Scientist: The target is an MSP domain-containing protein from the hookworm Ancylostoma ceylanicum, possibly just one domain of it.

Its sequence is: MRIPIREDTIIAKKLPISNPYSIPRTFRISSSRPEIVEVGEEVLNINGLGSTTTTLYFNNVVRSPVRFEVLIFVFNAESGQQEETIMLNVTFTEE

The starting design, a 78-residue minibinder, is: RESDLRELMDLMRERAGDNIGIVIQLLRPRPDGGLSDYLVRFRDFSSGNEVVFEENIRARDPDEALDIFVRRVREELR

Folding the sequences together gives this model.
Amino acid sequence: MRIPIREDTIIAKKLPISNPYSIPRTFRISSSRPEIVEVGEEVLNINGLGSTTTTLYFNNVVRSPVRFEVLIFVFNAESGQQEETIMLNVTFTEE
Amino acid sequence: RESDLRELMDLMRERAGDNIGIVIQLLRPRPDGGLSDYLVRFRDFSSGNEVVFEENIRARDPDEALDIFVRRVREELR
Repeated sequence: MRIPIREDTIIAKKLPISNPYSIPRTFRISSSRPEIVEVGEEVLNINGLGSTTTTLYFNNVVRSPVRFEVLIFVFNAESGQQEETIMLNVTFTEE
Repeated sequence: RESDLRELMDLMRERAGDNIGIVIQLLRPRPDGGLSDYLVRFRDFSSGNEVVFEENIRARDPDEALDIFVRRVREELR
């Protein structure tokens, strides 16, 4: 994902999360680098086979054109099982 | 490997845009300490649910599943 580094505002992008189970489930979302990519809604209740979104907030703490690998983890809130791992290659650009 | 992943991500950005990521979904954990079943796919987050490539992969953990996925997709794109 390309994120402009010269803006005063935090850049926000939606991340779709799906429930692969046929019954409603609760998921907990976390970031491997919360100082770079922060998860807005960390707990999601999703109907069976449904989907919803959370918001990712991007903050370039280095203020330079760099790339980061950031992992977004999706845990089953009841079992603690890591259901999904989303790898984002976050590229901060001057544009 | 990092350089292989970076090259693949650069290619996928050119093909599908700046909002491509890789999703590693656990389908079935293996309690015997063996291999788990993963579904690994590219996702275009700008369009929501669009899936460009996907593979079913048996691996020990998500990092190994990612490595296998990158290798297979690069072979497919040669």

Where does it sit?

Colleague: Along the target strand running from Glu83 through Met87. The binder's first strand pairs with it, while the first helix lies over target Met87 and Arg67. All the structures and outcomes here come from computer prediction, not measurement.

Scientist: Say we engineer M9Q into the binder's first helix. Gain, loss, or no real change in binding?

Colleague: A large predicted loss. Met9 rests against target Met87, and with glutamine the binder has no reliable placement. A polar amide probably makes a poor partner for that greasy side chain.

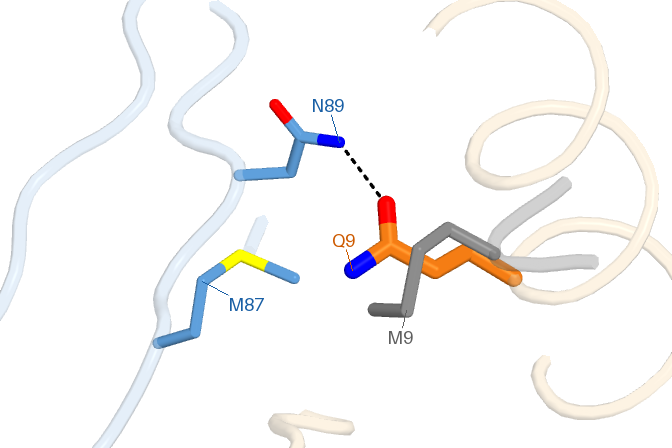
M9Q beside target Met87 and Asn89, with the old side chain gray, the new one orange and target residues blue. Throughout, dashed lines are the polar contacts of just the one model drawn; the text counts only contacts that most of the models share.

Scientist: If the binder carries D10A+V23A, does binding get stronger?

Colleague: No, it is predicted to weaken sharply, leaving no convincing complex. Helix residue Asp10 forms a salt bridge with target Arg67, and strand residue Val23 leans on target Ile86. Alanine removes a charge from one and bulk from the other, and either could be responsible.

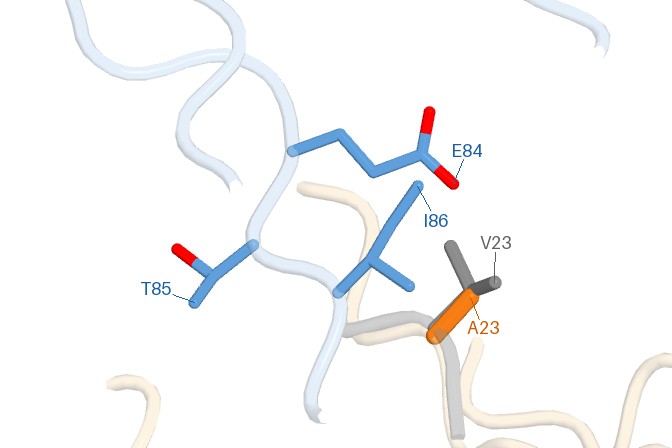
V23A near target Glu84, Thr85 and Ile86.

Scientist: Would you expect F45V to destabilise the complex?

Colleague: No, predicted stability stays about the same. From a binder loop, Phe45 covers target Leu15, Pro16, Ile86 and Leu88. Valine reaches only Leu88, and binder Arg43 loses its hydrogen bond to the target's Pro16 backbone. That broad coverage seems dispensable, but we keep the starting design as the running best.

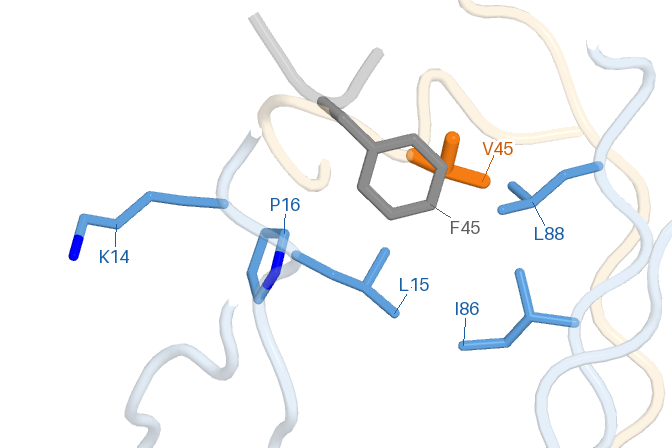
F45V with target Lys14, Leu15, Pro16, Ile86 and Leu88.

Scientist: Say we introduce P29N. Gain, loss, or no real change?

Colleague: No real change is predicted, so it isn't kept. Loop residue Pro29 only grazes target Gln81. Asparagine hydrogen-bonds to it, but binder Asp18 loses a backbone bond to target Met1, which may offset the addition.

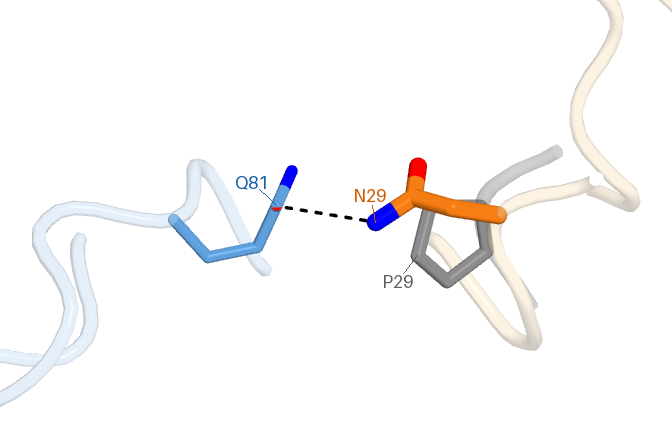
P29N next to target Gln81.

Scientist: Does I24D make binding stronger?

Colleague: No, predicted binding is far weaker. Ile24, in the binder's first strand, pairs through its backbone with target Thr85 and lies against that side chain. The mutant finds no dependable position, plausibly because aspartate favors strands poorly and its charge is costly to bury.

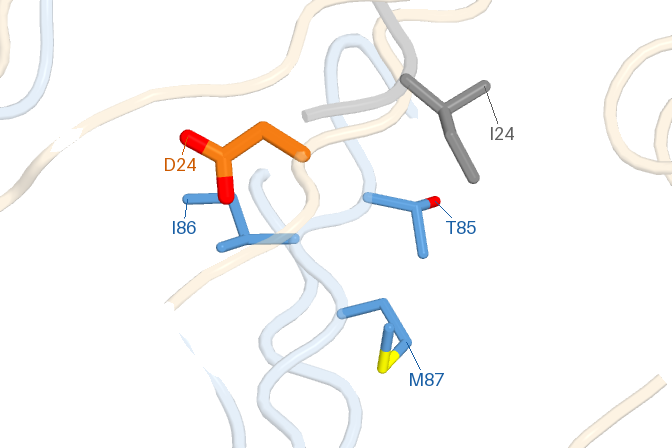
I24D overlaid on the earlier design's pose, with target Thr85, Ile86 and Met87.

Scientist: Would you expect Q25P, next along that strand, to destabilise the complex?

Colleague: Yes, severely, as the prediction no longer settles on a bound arrangement. Gln25 lies against target Glu84. Proline lacks a backbone NH and restricts the chain's shape, so it probably distorts the pairing strand.

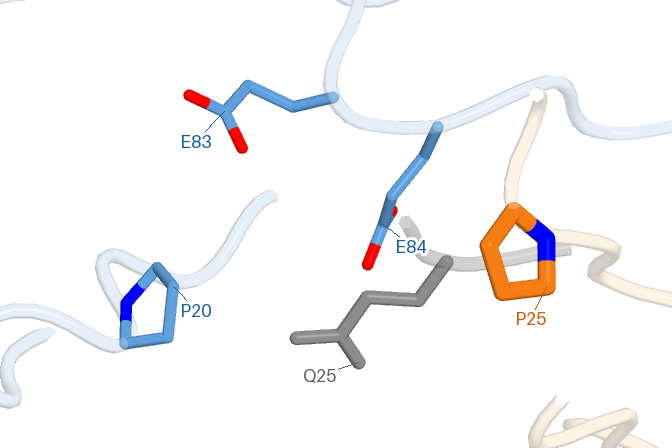
Q25P near target Pro20, Glu83 and Glu84.

Scientist: Suppose we put P62H into the second helix. Gain, loss, or no real change?

Colleague: A predicted gain. Pro62 hardly reaches target Gln82 and Thr85. Histidine nestles against target Gln82 and Glu84 and hydrogen-bonds to the Gln82 backbone and to Thr85. Its polar ring seems to suit this polar stretch, even though binder Arg43 lets go of target Pro16. This mutant becomes the running best.

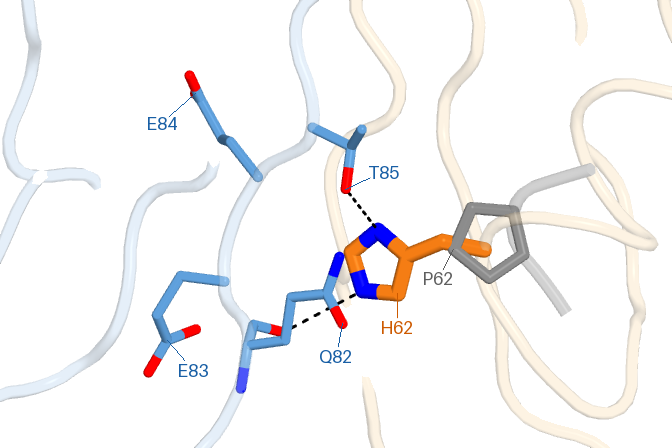
P62H with target Gln82, Glu83, Glu84 and Thr85.

Scientist: If we add L5V+I22N+L26E, does binding strengthen?

Colleague: No, it is predicted to fall steeply, with no trustworthy placement. Helix residue Leu5 and strand residue Ile22 both touch target Met87, while Leu26 lies on target Gln81 and Glu83. The mutant shrinks the first, makes the second polar and puts an acid near Glu83. Any of these could hurt.

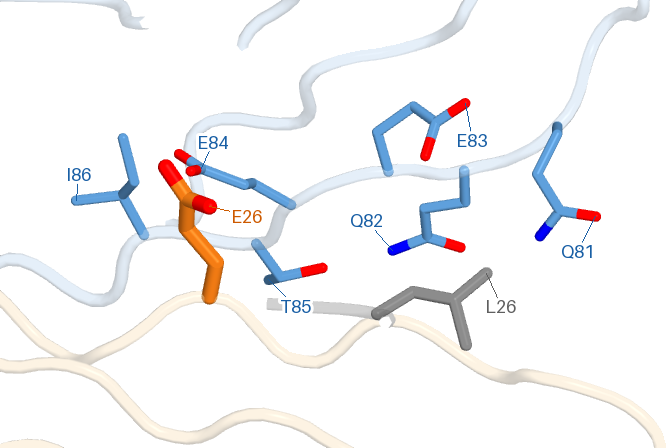
L26E overlaid on the earlier design's pose, with target residues Gln81 through Ile86.

Scientist: Would L26N alone destabilise the complex?

Colleague: Yes, the predicted loss is large. Asparagine keeps the strand's backbone bond to target Glu83 but gives up leucine's side-chain contact with Gln81 and Glu83. Binder His62 also loses its bond to the target's Gln82 backbone. Added contacts from binder Pro29 and Phe45 don't compensate, which suggests that leucine's nonpolar bulk secures this end of the strand.

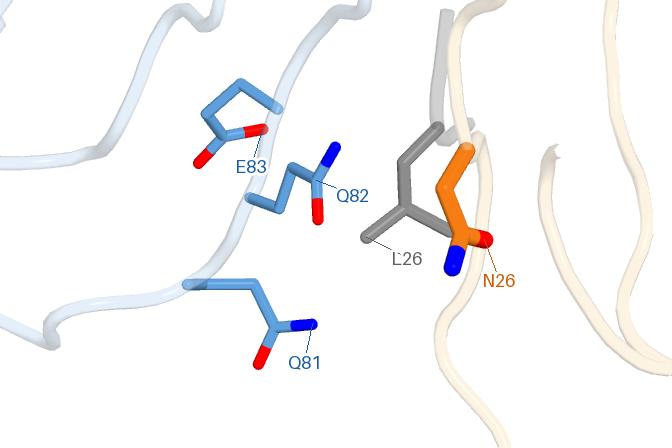
L26N beside target Gln81, Gln82 and Glu83.

Scientist: Say we make N49M in the third strand. Gain, loss, or no real change?

Colleague: No real change in predicted binding. Asparagine and methionine both rest on target Pro16, so extra hydrophobicity seems to buy nothing here. We keep Asn49.

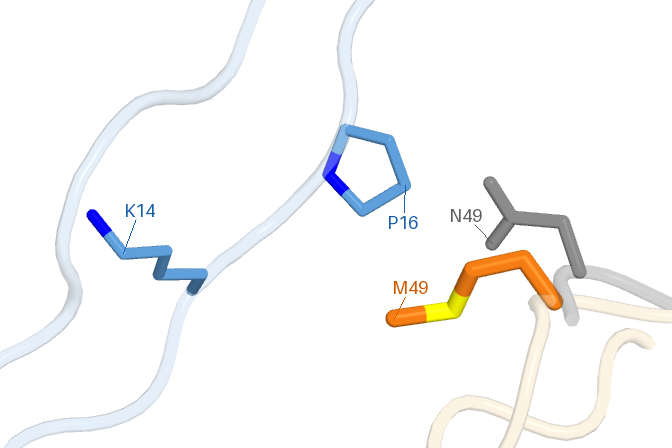
N49M near target Lys14 and Pro16.

Scientist: With L5F+N19D+F45W, does binding get stronger?

Colleague: No, it is expected to stay about level. Phe5 adds target Glu69 to leucine's Met87 contact. In the loops, Asp19 turns a glancing contact into a salt bridge with target Lys13, and Trp45 extends to target Met1 and Pro16. However, binder Met9 and Ile22 come off target Met87, perhaps cancelling the gains. The running best is unchanged.

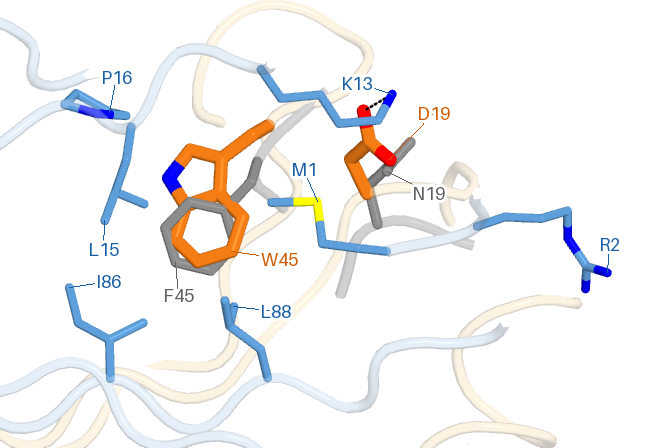
F45W and N19D with target Met1, Arg2, Lys13, Leu15, Pro16, Ile86 and Leu88.

Scientist: Would you expect L5K+V23G to destabilise the complex?

Colleague: Yes, greatly, and no credible binding mode is predicted. Lysine brings a charge to where Leu5 meets target Met87. Glycine removes Val23's contact with target Ile86 and probably loosens the strand. We can't separate the two effects.

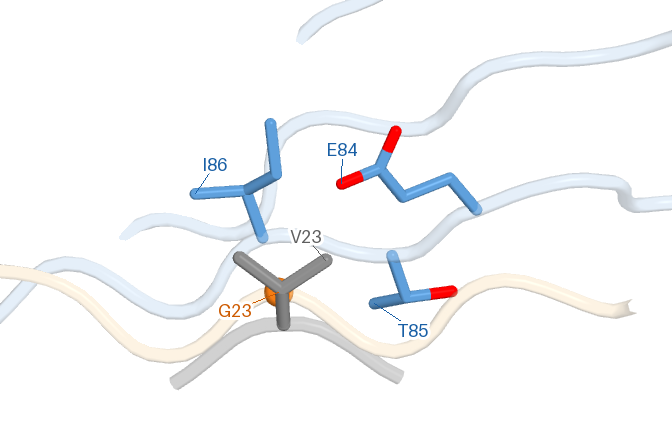
V23G near target Glu84, Thr85 and Ile86.

Scientist: Say we engineer R1S at the binder's N-terminus. Gain, loss, or no real change?

Colleague: A predicted gain, giving a new running best. Neither arginine nor serine makes lasting contact with the target, so the contacts don't explain it.

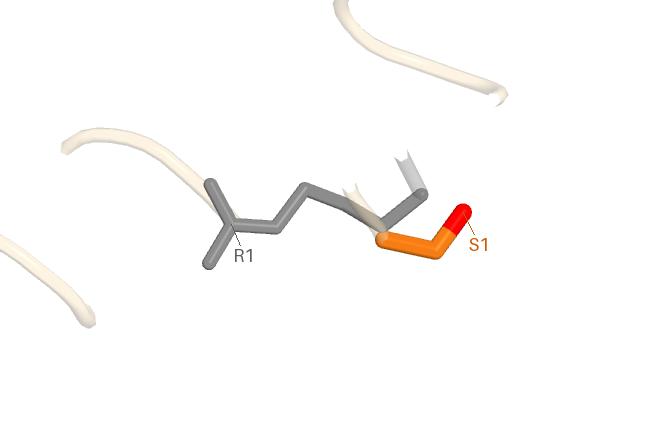
R1S, with no target residue close enough to be drawn.

Scientist: If the binder also carries R13L+I24V, is binding stronger?

Colleague: No, it is predicted to be much the same, and neither substitution is kept. In the first helix, leucine gives up Arg13's hydrogen bond to target Thr91 but also ends its like-charge encounter with target Arg67. Val24 keeps the backbone bond to target Thr85 without isoleucine's side-chain contact, and binder His62 now leans on Thr85. Unlike aspartate, valine remains nonpolar and suited to a strand.

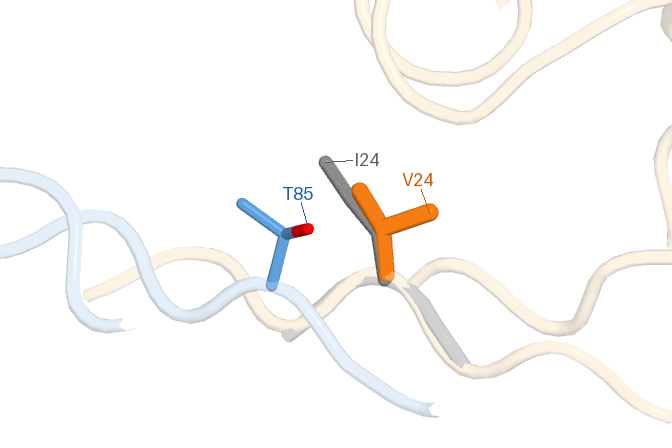
I24V next to target Thr85.

Scientist: Would R6D+M9F, both in the first helix, destabilise the complex?

Colleague: No, the complex is predicted to be more stable. Arg6 sits near the equally positive target Arg67. Aspartate forms a salt bridge there instead and hydrogen-bonds to target Asn89, although it approaches the negative Glu69. Phe9 keeps methionine's contact with target Met87 and extends to Asn89. Binder Asp18, Ile22 and Phe45 each give up some contact. Better charge matching and broader packing may both contribute, and the pair joins the running best.

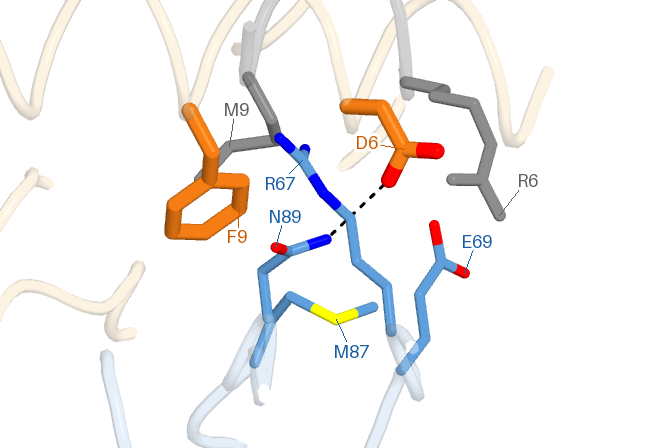
R6D and M9F with target Arg67, Glu69, Met87 and Asn89.

Scientist: Say we follow with F9K. Gain, loss, or no real change?

Colleague: A predicted loss. Lysine forms a salt bridge with target Glu69 and still touches Asn89, but it leaves Met87. Binder Asp6 and Arg13 also lose hydrogen bonds to target Asn89. Together with the glutamine mutant, this suggests that position 9 needs a nonpolar side chain against Met87, so Phe9 stays.

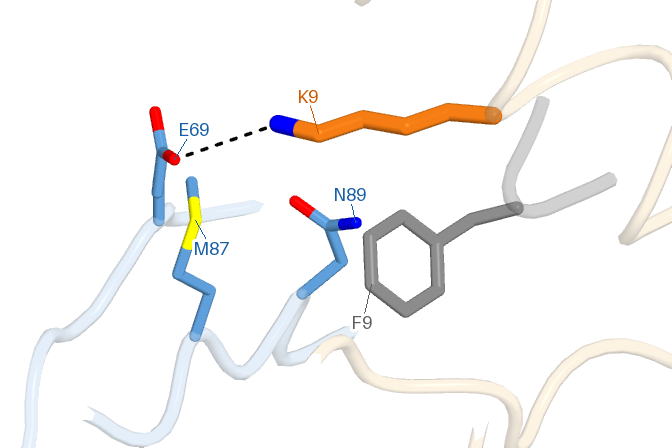
F9K with target Glu69, Met87 and Asn89.

Scientist: Does N19D+I24V+L66R make binding stronger?

Colleague: Yes, it is predicted to strengthen, and this becomes the running best. Asp19 again bridges to target Lys13 and rests on Met1, while Val24 keeps only the backbone bond to target Thr85. In the second helix, Leu66 just brushes target Met87, whereas arginine lies against it, presumably using its long hydrocarbon stem. N19D and I24V each appear in an earlier neutral combination, but none of these substitutions is tested alone, so the credit stays with the set.

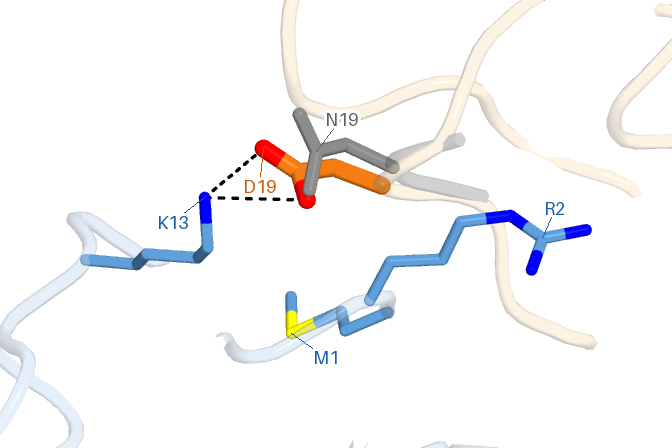
N19D near target Met1, Arg2 and Lys13.

Scientist: Would you expect R13Q to destabilise the complex?

Colleague: No, predicted stability hardly moves. Arg13 now hydrogen-bonds to target Asn89 and Thr91, but sits near the positive Arg2 and Arg67. Glutamine trades all that for a hydrogen bond to Arg2, and the salt bridge from binder Asp6 to target Arg67, absent in the running best, returns. Lost bonds and relieved repulsion may balance. We keep Arg13.

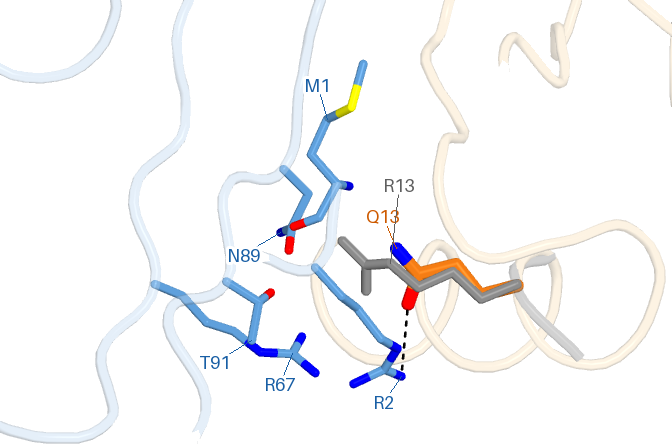
R13Q with target Met1, Arg2, Arg67, Asn89 and Thr91.

Scientist: Say we put E7A into the first helix. Gain, loss, or no real change?

Colleague: No real change is predicted. Neither glutamate nor alanine engages the target consistently, so there is little to gain or lose, and Glu7 stays.

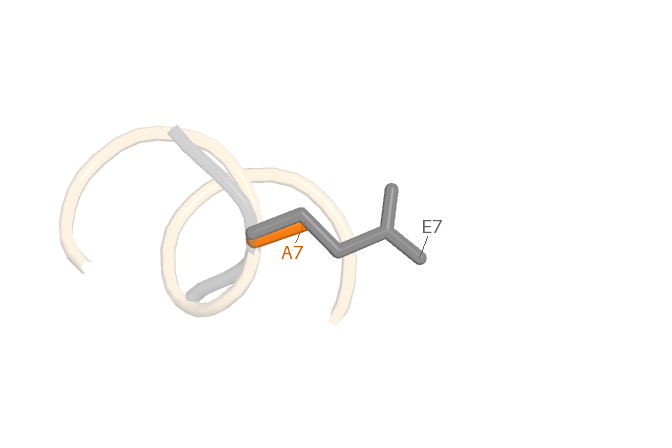
E7A, with no target residue near enough to be drawn.

Scientist: Which design is best overall?

Colleague: The one carrying R1S+R6D+M9F+N19D+I24V+P62H+L66R. It is predicted to bind far better than the starting design, with a confidently modelled interface.

Its sequence is: SESDLDELFDLMRERAGDDIGIVVQLLRPRPDGGLSDYLVRFRDFSSGNEVVFEENIRARDHDEARDIFVRRVREELR

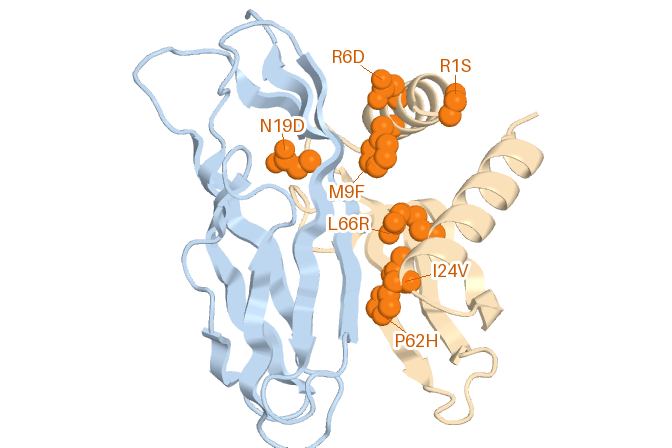
The final complex, with the target pale blue, the binder pale orange and side chains that differ from the start as orange spheres.

Scientist: So what does this target want from a binder?

Colleague: The predictions favor an intact strand at binder positions 22 to 26, paired with target Glu83, Thr85 and Met87. That means isoleucine or valine at 24, leucine at 26 and no proline at 25. Leu5, Ile22 and Val23 look worth keeping too, though they are only changed in combinations. Position 9 favors methionine or phenylalanine against target Met87, and histidine at 62 suits the polar stretch from target Gln82 to Thr85.

Around that core, the favored design places acids at binder positions 6, 10, 18 and 19 near target Arg67, Arg2 and Lys13, and Arg66 against target Met87, although their separate contributions are unresolved. Binder positions 7, 13, 29, 45 and 49 tolerate the substitutions tried. Above all, the predictions argue against breaking the pairing strand or putting polar or charged side chains at 9, 24 or 26, even when that offers a new salt bridge.